Nanobody mutants against a bacterial polysaccharide biosynthesis protein

Target, a bacterial polysaccharide biosynthesis protein: MLQGSTILVTGGTGSFGNTFVPMTLEKYNPKKIIIFSPDEMKQWEMAKKFKDDKRVRFFIGDVRDKERLYRALDGVDYVVHAAATKIVPTAEYNPFECIKTNINGAMNLIDACIDKKVKGVVALSTDK

Starting nanobody, numbered sequentially along the chain: QVQLQESGGGLVQAGGSLRLSCTTSGFTSSIYLVSWFRQAPGEEREFVGAITRRGGYTDYADSVKGRFTISRDNAKNTFYLQMNSLKTEDTAVYYCAAKLDDGYYSLFPEFLDYWGQGTQVTVSS

This is the structural model for those sequences.
């Protein structure tokens, strides 16, 4: 199923992504894994780890940016959604904005996956 | 179109220093990173180092780490390779190459979008 496929991982520079990506490369030999996340520094550090693996690609983007998602999802077979707004001081002071951000990101991803005919989506709900 | 042109190459004695420049023109704001490569006669191109345009994050090959420093001047659209403590094995044609921010990137040479023509660095003993 995943062998020879193109997989996009949102939030892929986090702890899940840093475990999931190398394990998936080894176990399933996908055609391509795209790390979709907003943080240039974290992507750079991850890119240095995988600079010898042509199957790993990076895309700087935020799930809140629907147009960016549309560009990233072109030709993607499967999506692993691991991006979420962490509990931060801002979330403590404005809980409705934190909820809207998480929901808006998921809604954008669902819309883009349907429109780009993504075959499957797995969403993770881990805060750690 | 984006163009890259290296300059600053030449002959230098071992232990010396040299600074290469990679001047970019065209749609330079679209550049995500610049990489330096070198190629000695009869050898494959070797990664030297890279720098991201916005954040200035760097990576270096082990063979040059601690001796070479990459920097950029975004106002001048120029990227620099400062080479210190030069050795004869540093003799090569040095190239800069750029990856555009078109969504995707990786550090493999075949994914770099534009290449300069190269500048010769010769380190004599």
């Amino acid at each position: 199923m995943l062998q020879g496929s193109t997989i996009l991982v949102t939030g892929g520079t986090g702890s899940f992504g840093n475990t999931f990506v190398p394990m998936t490369l080894e176990k399933y030999n996908p055609k391509k894994i795209i790390i979709f996340s907003p943080d240039e520094m974290k992507q750079w550090e991850m890119a240095k780890k995988f600079k010898d693996d042509k199957r790993v690609r990076f895309f700087i983007g935020d799930v809140r940016d629907k147009e960016r998602l549309y560009r990233a999802l072109d030709g993607v077979d499967y999506v692993v959604h691991a991006a979420a707004t962490k509990i931060v001081p801002t979330a403590e002071y404005n809980p409705f904005e934190c909820i809207k951000t998480n929901i808006n990101g998921a809604m954008n991803l669902i819309d883009a996956c349907i429109d780009k005919k993504v075959k499957g989506v797995v969403a993770l709900s881990t805060d750690k | 179109q984006v163009q890259l042109q290296e300059s600053g190459g030449g002959l230098v004695q071992a232990g010396g220093s040299l600074r290469l420049s990679c001047t970019t023109s065209g749609f330079t704001s679209s550049i995500y990173l610049v990489s330096w490569f070198r190629q000695a006669p009869g050898e494959e191109r070797e990664f030297v180092g890279a720098i991201t345009r916005r954040g200035g994050y760097t990576d270096y090959a082990d063979s040059v780490k601690g001796r070479f420093t990459i920097s950029r001047d975004n106002a001048k659209n120029t990227f620099y390779l400062q080479m210190n403590s030069l050795k004869t094995e540093d003799t090569a044609v040095y190239y800069c190459a750029a990856k555009l921010d078109d969504g995707y990137y990786s550090l493999f040479p075949e994914f770099l979008d534009y290449w300069g023509q190269g500048t010769q660095v010769t380190v004599s003993s």

All structures and effects on binding were computational predictions, not measurements.

1. The first mutant carried D102A and L107N in CDR3. Asp102 had grazed target Arg71, and Leu107 had rested against target Trp44, Ala47 and Lys51. Predicted binding was essentially unchanged, so the starting design remained the running best. Ala102 made only glancing contacts, and Asn107 kept just Lys51. A new salt bridge from binder Asp101 to target Arg71 may have offset the lost packing.

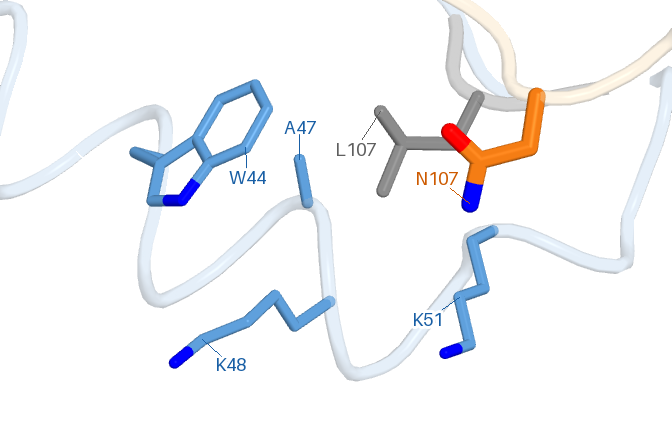
L107N beside target Trp44, Ala47 and Lys51, with the old side chain gray, the new one orange and target residues blue. Throughout, dashed lines are the polar contacts of just the one model drawn; some don't hold up in repeat predictions, and the text doesn't count them.

2. Y57F in CDR2 was paired with F108Y in CDR3. Tyr57 had touched target Glu40, Met41 and Trp44, while Phe108 had lain along the target loop from Lys51 to Lys54. Predicted affinity was lower, and the pair was dropped. One ring lost a hydroxyl and the other gained one, but the mutant could not be placed reliably, so no contacts explained the result.

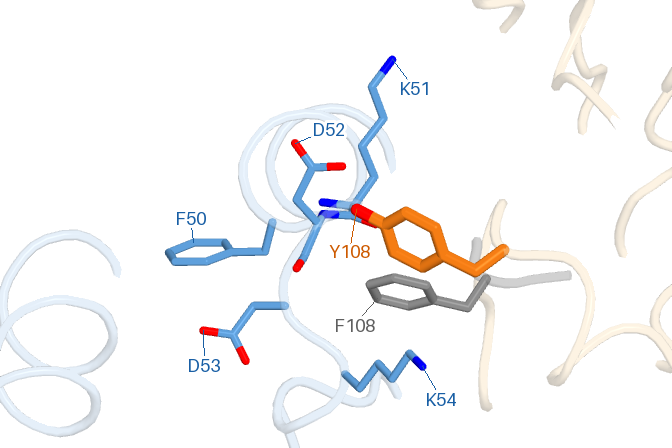
F108Y, overlaid on the earlier design's pose, beside target Phe50 to Lys54.

3. This mutant combined Y105W with F108Y. In CDR3, Tyr105 had hydrogen-bonded to target Gln43 and met target Phe58 through both packing and a backbone hydrogen bond; Phe108 had covered the target's Lys51 loop. Predicted binding was improved, making this the running best. Trp105 kept the tyrosine's contacts and added packing against target Gln43, Trp44 and Ala47, while Tyr108 touched target Asp52 and Lys54. The broader indole's reach onto the helix plausibly outweighed lost salt bridges to target Arg68 and Lys54, although neither swap was tested alone.

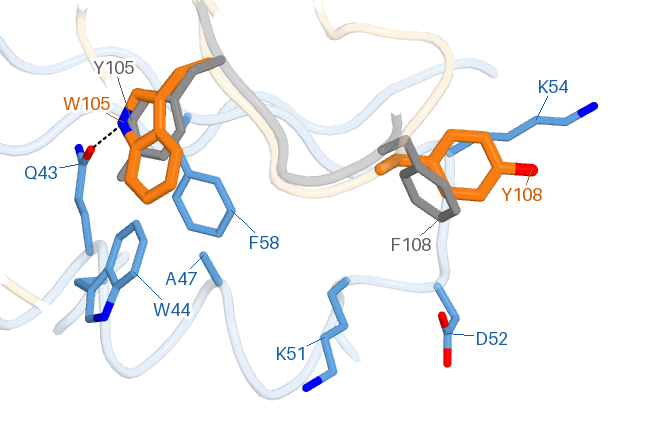
Y105W and F108Y with target Gln43, Trp44, Ala47, Asp52, Lys54 and Phe58.

4. W105Y and L107A changed two residues on the same target helix. Trp105 had spanned target Gln43, Trp44, Ala47 and Phe58, and Leu107 had met target Trp44, Ala47, Lys48 and Lys51. The swaps were predicted to destabilize the complex greatly and were discarded. No dependable binding pose emerged. Shrinking both side chains may have left too little nonpolar surface against Trp44 and Ala47.

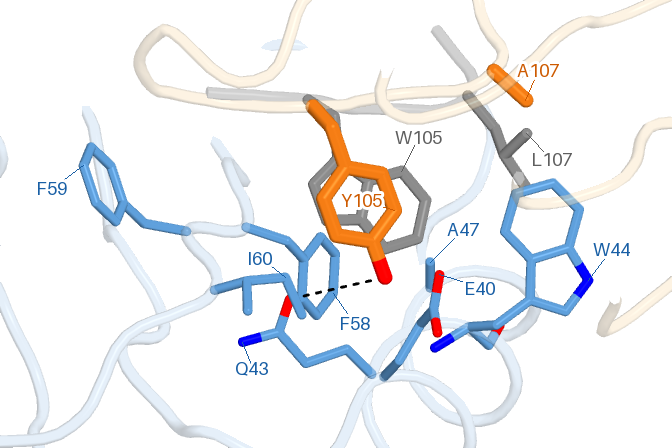
W105Y and L107A near target Gln43, Trp44, Ala47 and Phe58.

5. CDR1 received Y32F and L33M. Tyr32 had contacted target Glu40 and Ile60, hydrogen-bonding to the former, and Leu33 had touched target Trp44. Predicted affinity was higher, and both swaps joined the running best. Phe32 and Met33 kept the same packing partners, without the hydroxyl's bond. Binder Gly55 regained a backbone hydrogen bond to Glu40, and binder Asp101 its salt bridge to target Arg68, suggesting a subtly better overall fit.

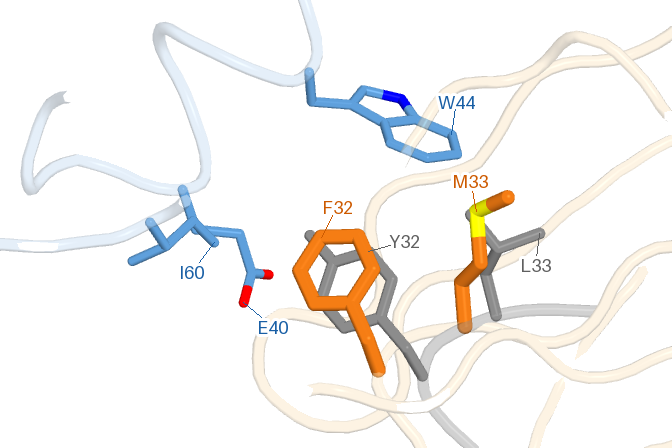
Y32F and L33M with target Glu40, Trp44 and Ile60.

6. Y57V and W105V replaced two aromatics with valine. Tyr57 had covered target Glu40, Met41 and Trp44, and Trp105 had linked the same helix to target Phe58. Predicted binding was sharply reduced, and the running best stood. Val57 kept its partners, while Val105 touched target Trp44, Phe58 and Ile60 but lost Gln43 and Ala47. Backbone hydrogen bonds from binder Gly55 and Thr58 also disappeared. Despite new polar contacts elsewhere, the short valines probably filled the interface less well.

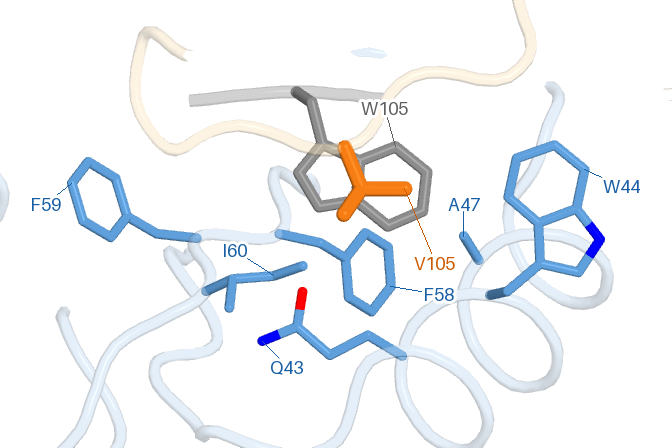
W105V among target Gln43, Trp44, Ala47, Phe58 and Ile60.

7. Next came F32Y with G103F. Phe32 had sat against target Glu40 and Ile60, and Gly103 in CDR3 had only brushed target Phe58 and Phe59. Predicted affinity stayed about level, and neither swap was kept. Tyr32 hydrogen-bonded to target Glu40 and Trp44, and Phe103 reached target Phe59, Arg68 and Arg71. CDR2 lost backbone hydrogen bonds to Glu40 and Trp44, which may have cancelled those gains.

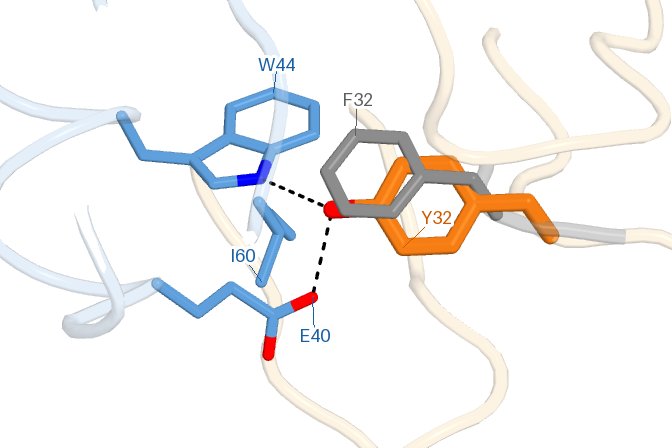
F32Y beside target Glu40, Trp44 and Ile60.

8. G55K was tried with Y108W. The backbone of Gly55 in CDR2 had bonded to target Glu40, and Tyr108 had leaned on target Lys51, Asp52 and Lys54. With predicted binding effectively unchanged, the running best held. Lys55 packed against Glu40 without that bond, while Trp108 kept the loop contacts and added a hydrogen bond to the Lys51 backbone. This may have been an even trade.

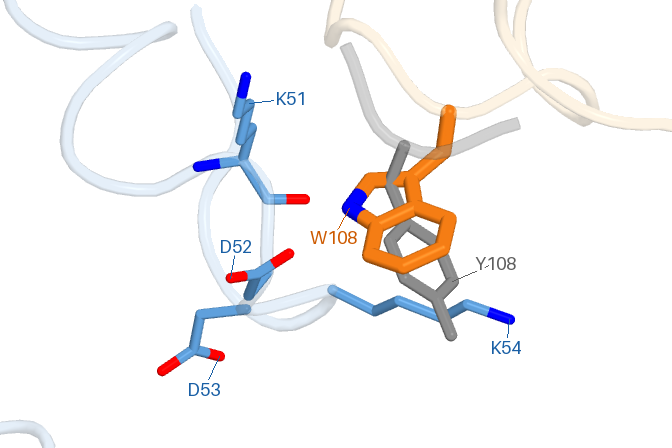
Y108W along target Lys51, Asp52, Asp53 and Lys54.

9. W105Y and Y108N made two CDR3 side chains smaller. Trp105 had touched target Gln43, Trp44, Ala47 and Phe58, and Tyr108 the target's Lys51 loop. The complex was predicted to be about as stable as before, and the swaps were not adopted. Tyr105 retained Gln43 and Phe58, and Asn108 only target Lys54. A new salt bridge between binder Arg54 and target Glu40 perhaps compensated for the thinner packing.

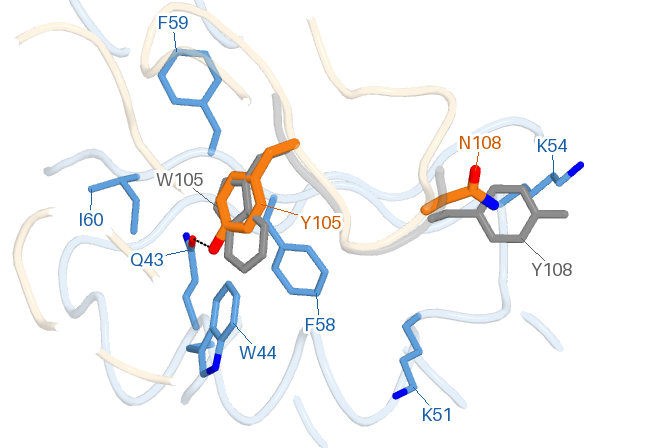
W105Y and Y108N with target Gln43, Trp44, Lys51, Lys54 and Phe58.

10. This mutant carried T58N and W105K. Binder Thr58 had hydrogen-bonded through its backbone to target Trp44, which Trp105 had also touched, along with target Phe58. Predicted affinity was far lower, and the mutant was set aside. Its placement on the target was uncertain. A charged, flexible lysine was probably a poor substitute for a ring in this largely nonpolar site, though T58N may have contributed.

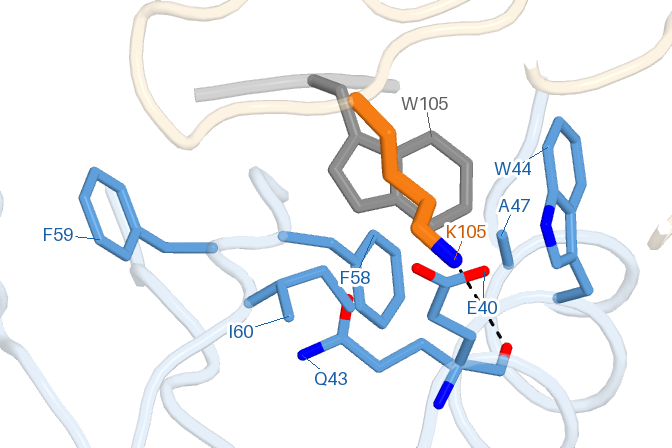
W105K near target Gln43, Trp44, Ala47 and Phe58.

11. D59A and L107E removed an acid from CDR2 and added one to CDR3. Asp59 had formed a salt bridge with target Lys51 and touched target Trp44 and Lys48; Leu107 had met those three and target Ala47. Predicted binding was greatly reduced, so neither was retained. No trustworthy pose was found. Losing the salt bridge and putting charge beside Trp44 and Ala47 were both plausible causes.

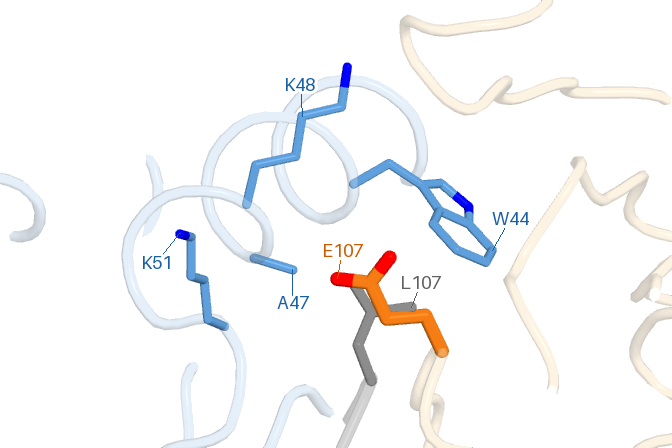
L107E beside target Trp44, Ala47, Lys48 and Lys51.

12. D101N accompanied W105Y. Asp101 in CDR3 had paired with target Arg68, and Trp105 had contacted target Gln43, Trp44, Ala47 and Phe58. These swaps were predicted to destabilize the complex, leaving the running best in place. Asn101 made a hydrogen bond instead of the salt bridge, and Tyr105 no longer reached Trp44 or Ala47. Unlike in mutant 9, no new contact appeared elsewhere, which may explain the difference.

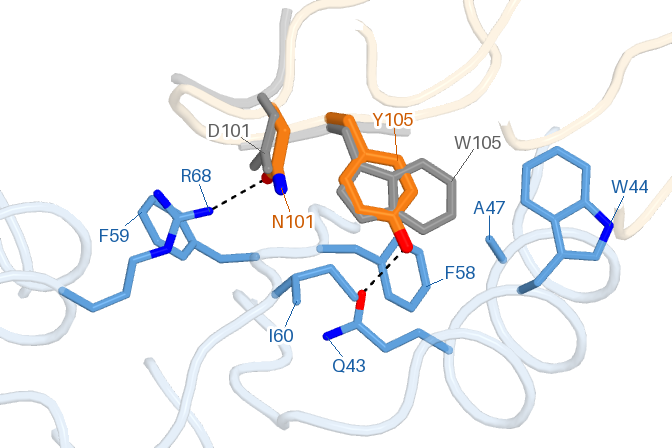
W105Y and D101N with target Gln43, Trp44, Ala47, Phe58 and Arg68.

13. Y57F and Y108F each removed a hydroxyl. Tyr57 had lain against target Glu40, Met41 and Trp44, and Tyr108 against target Lys51, Asp52 and Lys54. Predicted affinity was much the same, and the tyrosines stayed. Both phenylalanines preserved those contacts, with Phe108 adding target Asp53. In this background, the rings seemed to matter more than their hydroxyls.

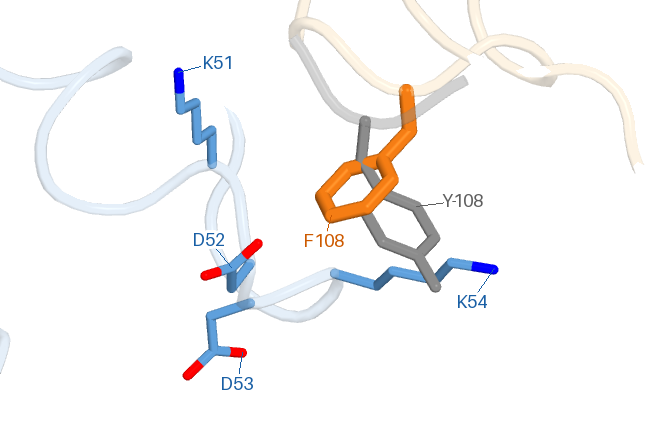
Y108F along target Lys51 to Lys54.

14. Y104D and W105Q altered adjacent CDR3 aromatics. Tyr104 had rested on target Ile34, Arg57 and Phe59 and bonded to the backbones of target Ala72 and Asp74. Trp105 had bridged the target's Trp44 helix and Phe58 strand. Strong destabilization of the complex was predicted, and both swaps were rejected. The mutant had no well-defined pose. Smaller polar side chains probably could not replace two rings on this hydrophobic surface.

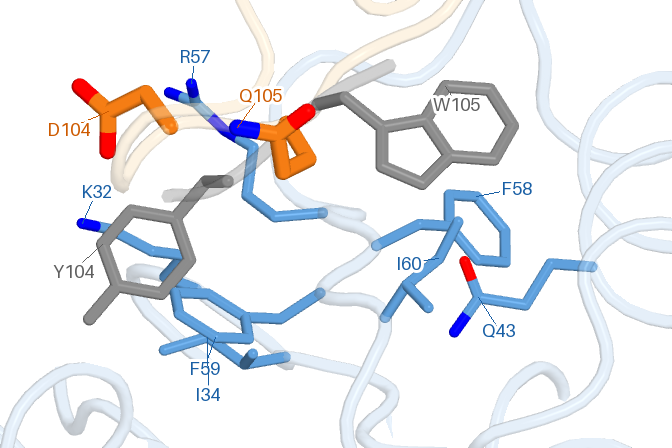
W105Q and Y104D near target Ile34, Gln43, Arg57, Phe58 and Phe59.

15. D59N was combined with W105Y. Asp59 had paired with target Lys51, and both old residues had touched target Trp44. Predicted binding was much reduced, and the running best was retained. Asn59 still met target Trp44 and Lys48 but lost the salt bridge, while Tyr105 lost target Trp44 and Ala47. Because W105Y was tolerated in mutant 9, the charge at binder position 59 likely mattered, although no mutant isolated it.

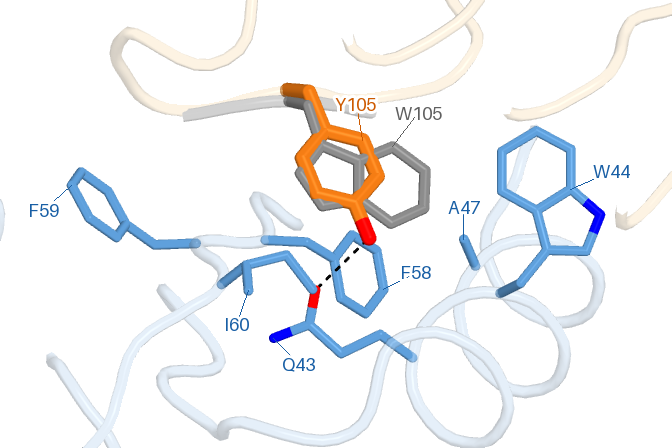
W105Y among target Gln43, Trp44, Ala47 and Phe58.

16. D101S and F111D relocated an acid within CDR3. Asp101 had formed a salt bridge with target Arg68, and Phe111 had lain against target Arg57. Predicted affinity was higher, and this mutant became the running best. Ser101 held Arg68 through a backbone hydrogen bond. Asp111 kept the packing and added a salt bridge to Arg57, which binder Ser106 now touched too. Matching that arginine's charge probably helped, though the two swaps were not separated.

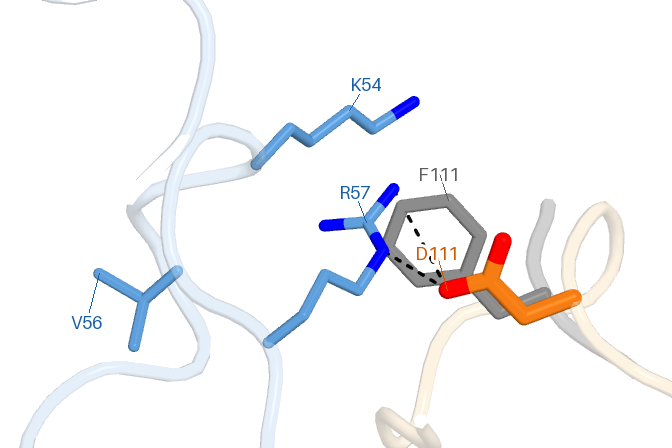
F111D beside target Lys54, Val56 and Arg57.

Mutant 16 was the overall best, carrying Y32F, L33M, D101S, Y105W, F108Y and F111D. Its interface was modelled with confidence, and its predicted binding was greatly improved over the start.

Final sequence: QVQLQESGGGLVQAGGSLRLSCTTSGFTSSIFMVSWFRQAPGEEREFVGAITRRGGYTDYADSVKGRFTISRDNAKNTFYLQMNSLKTEDTAVYYCAAKLSDGYWSLYPEDLDYWGQGTQVTVSS

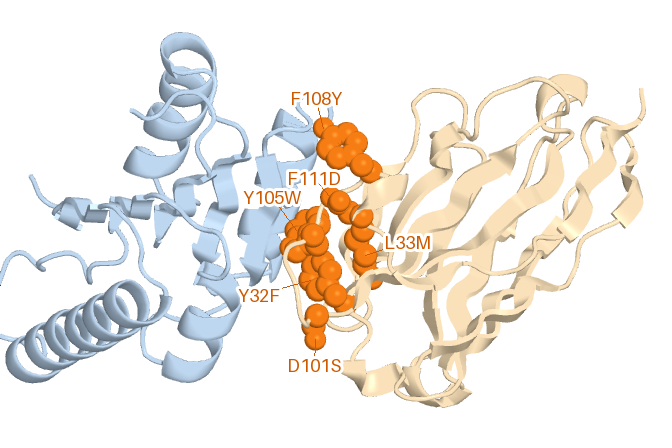
The whole final complex, with the target pale blue, the binder pale orange and side chains that differ from the start as orange spheres.

The predictions favored a binder that surrounded target Trp44 with bulky, largely nonpolar side chains: Met33, a ring at 57, Leu107 and Trp105, which also held target Gln43 and Phe58. Binder aromatics at 32, 104 and 108 suited target Ile60, the Ile34 and Phe59 patch, and the Lys51 loop, respectively, with 108 tolerating several substitutes. Around this core, the favored design set binder acids at 59, 110 and 111 opposite target Lys51, Lys54 and Arg57. Although swaps always came in pairs, the predictions argued against nonaromatic residues at binder position 105, an acid at 104 or 107, neutralizing Asp59, and shrinking 105 and 107 together.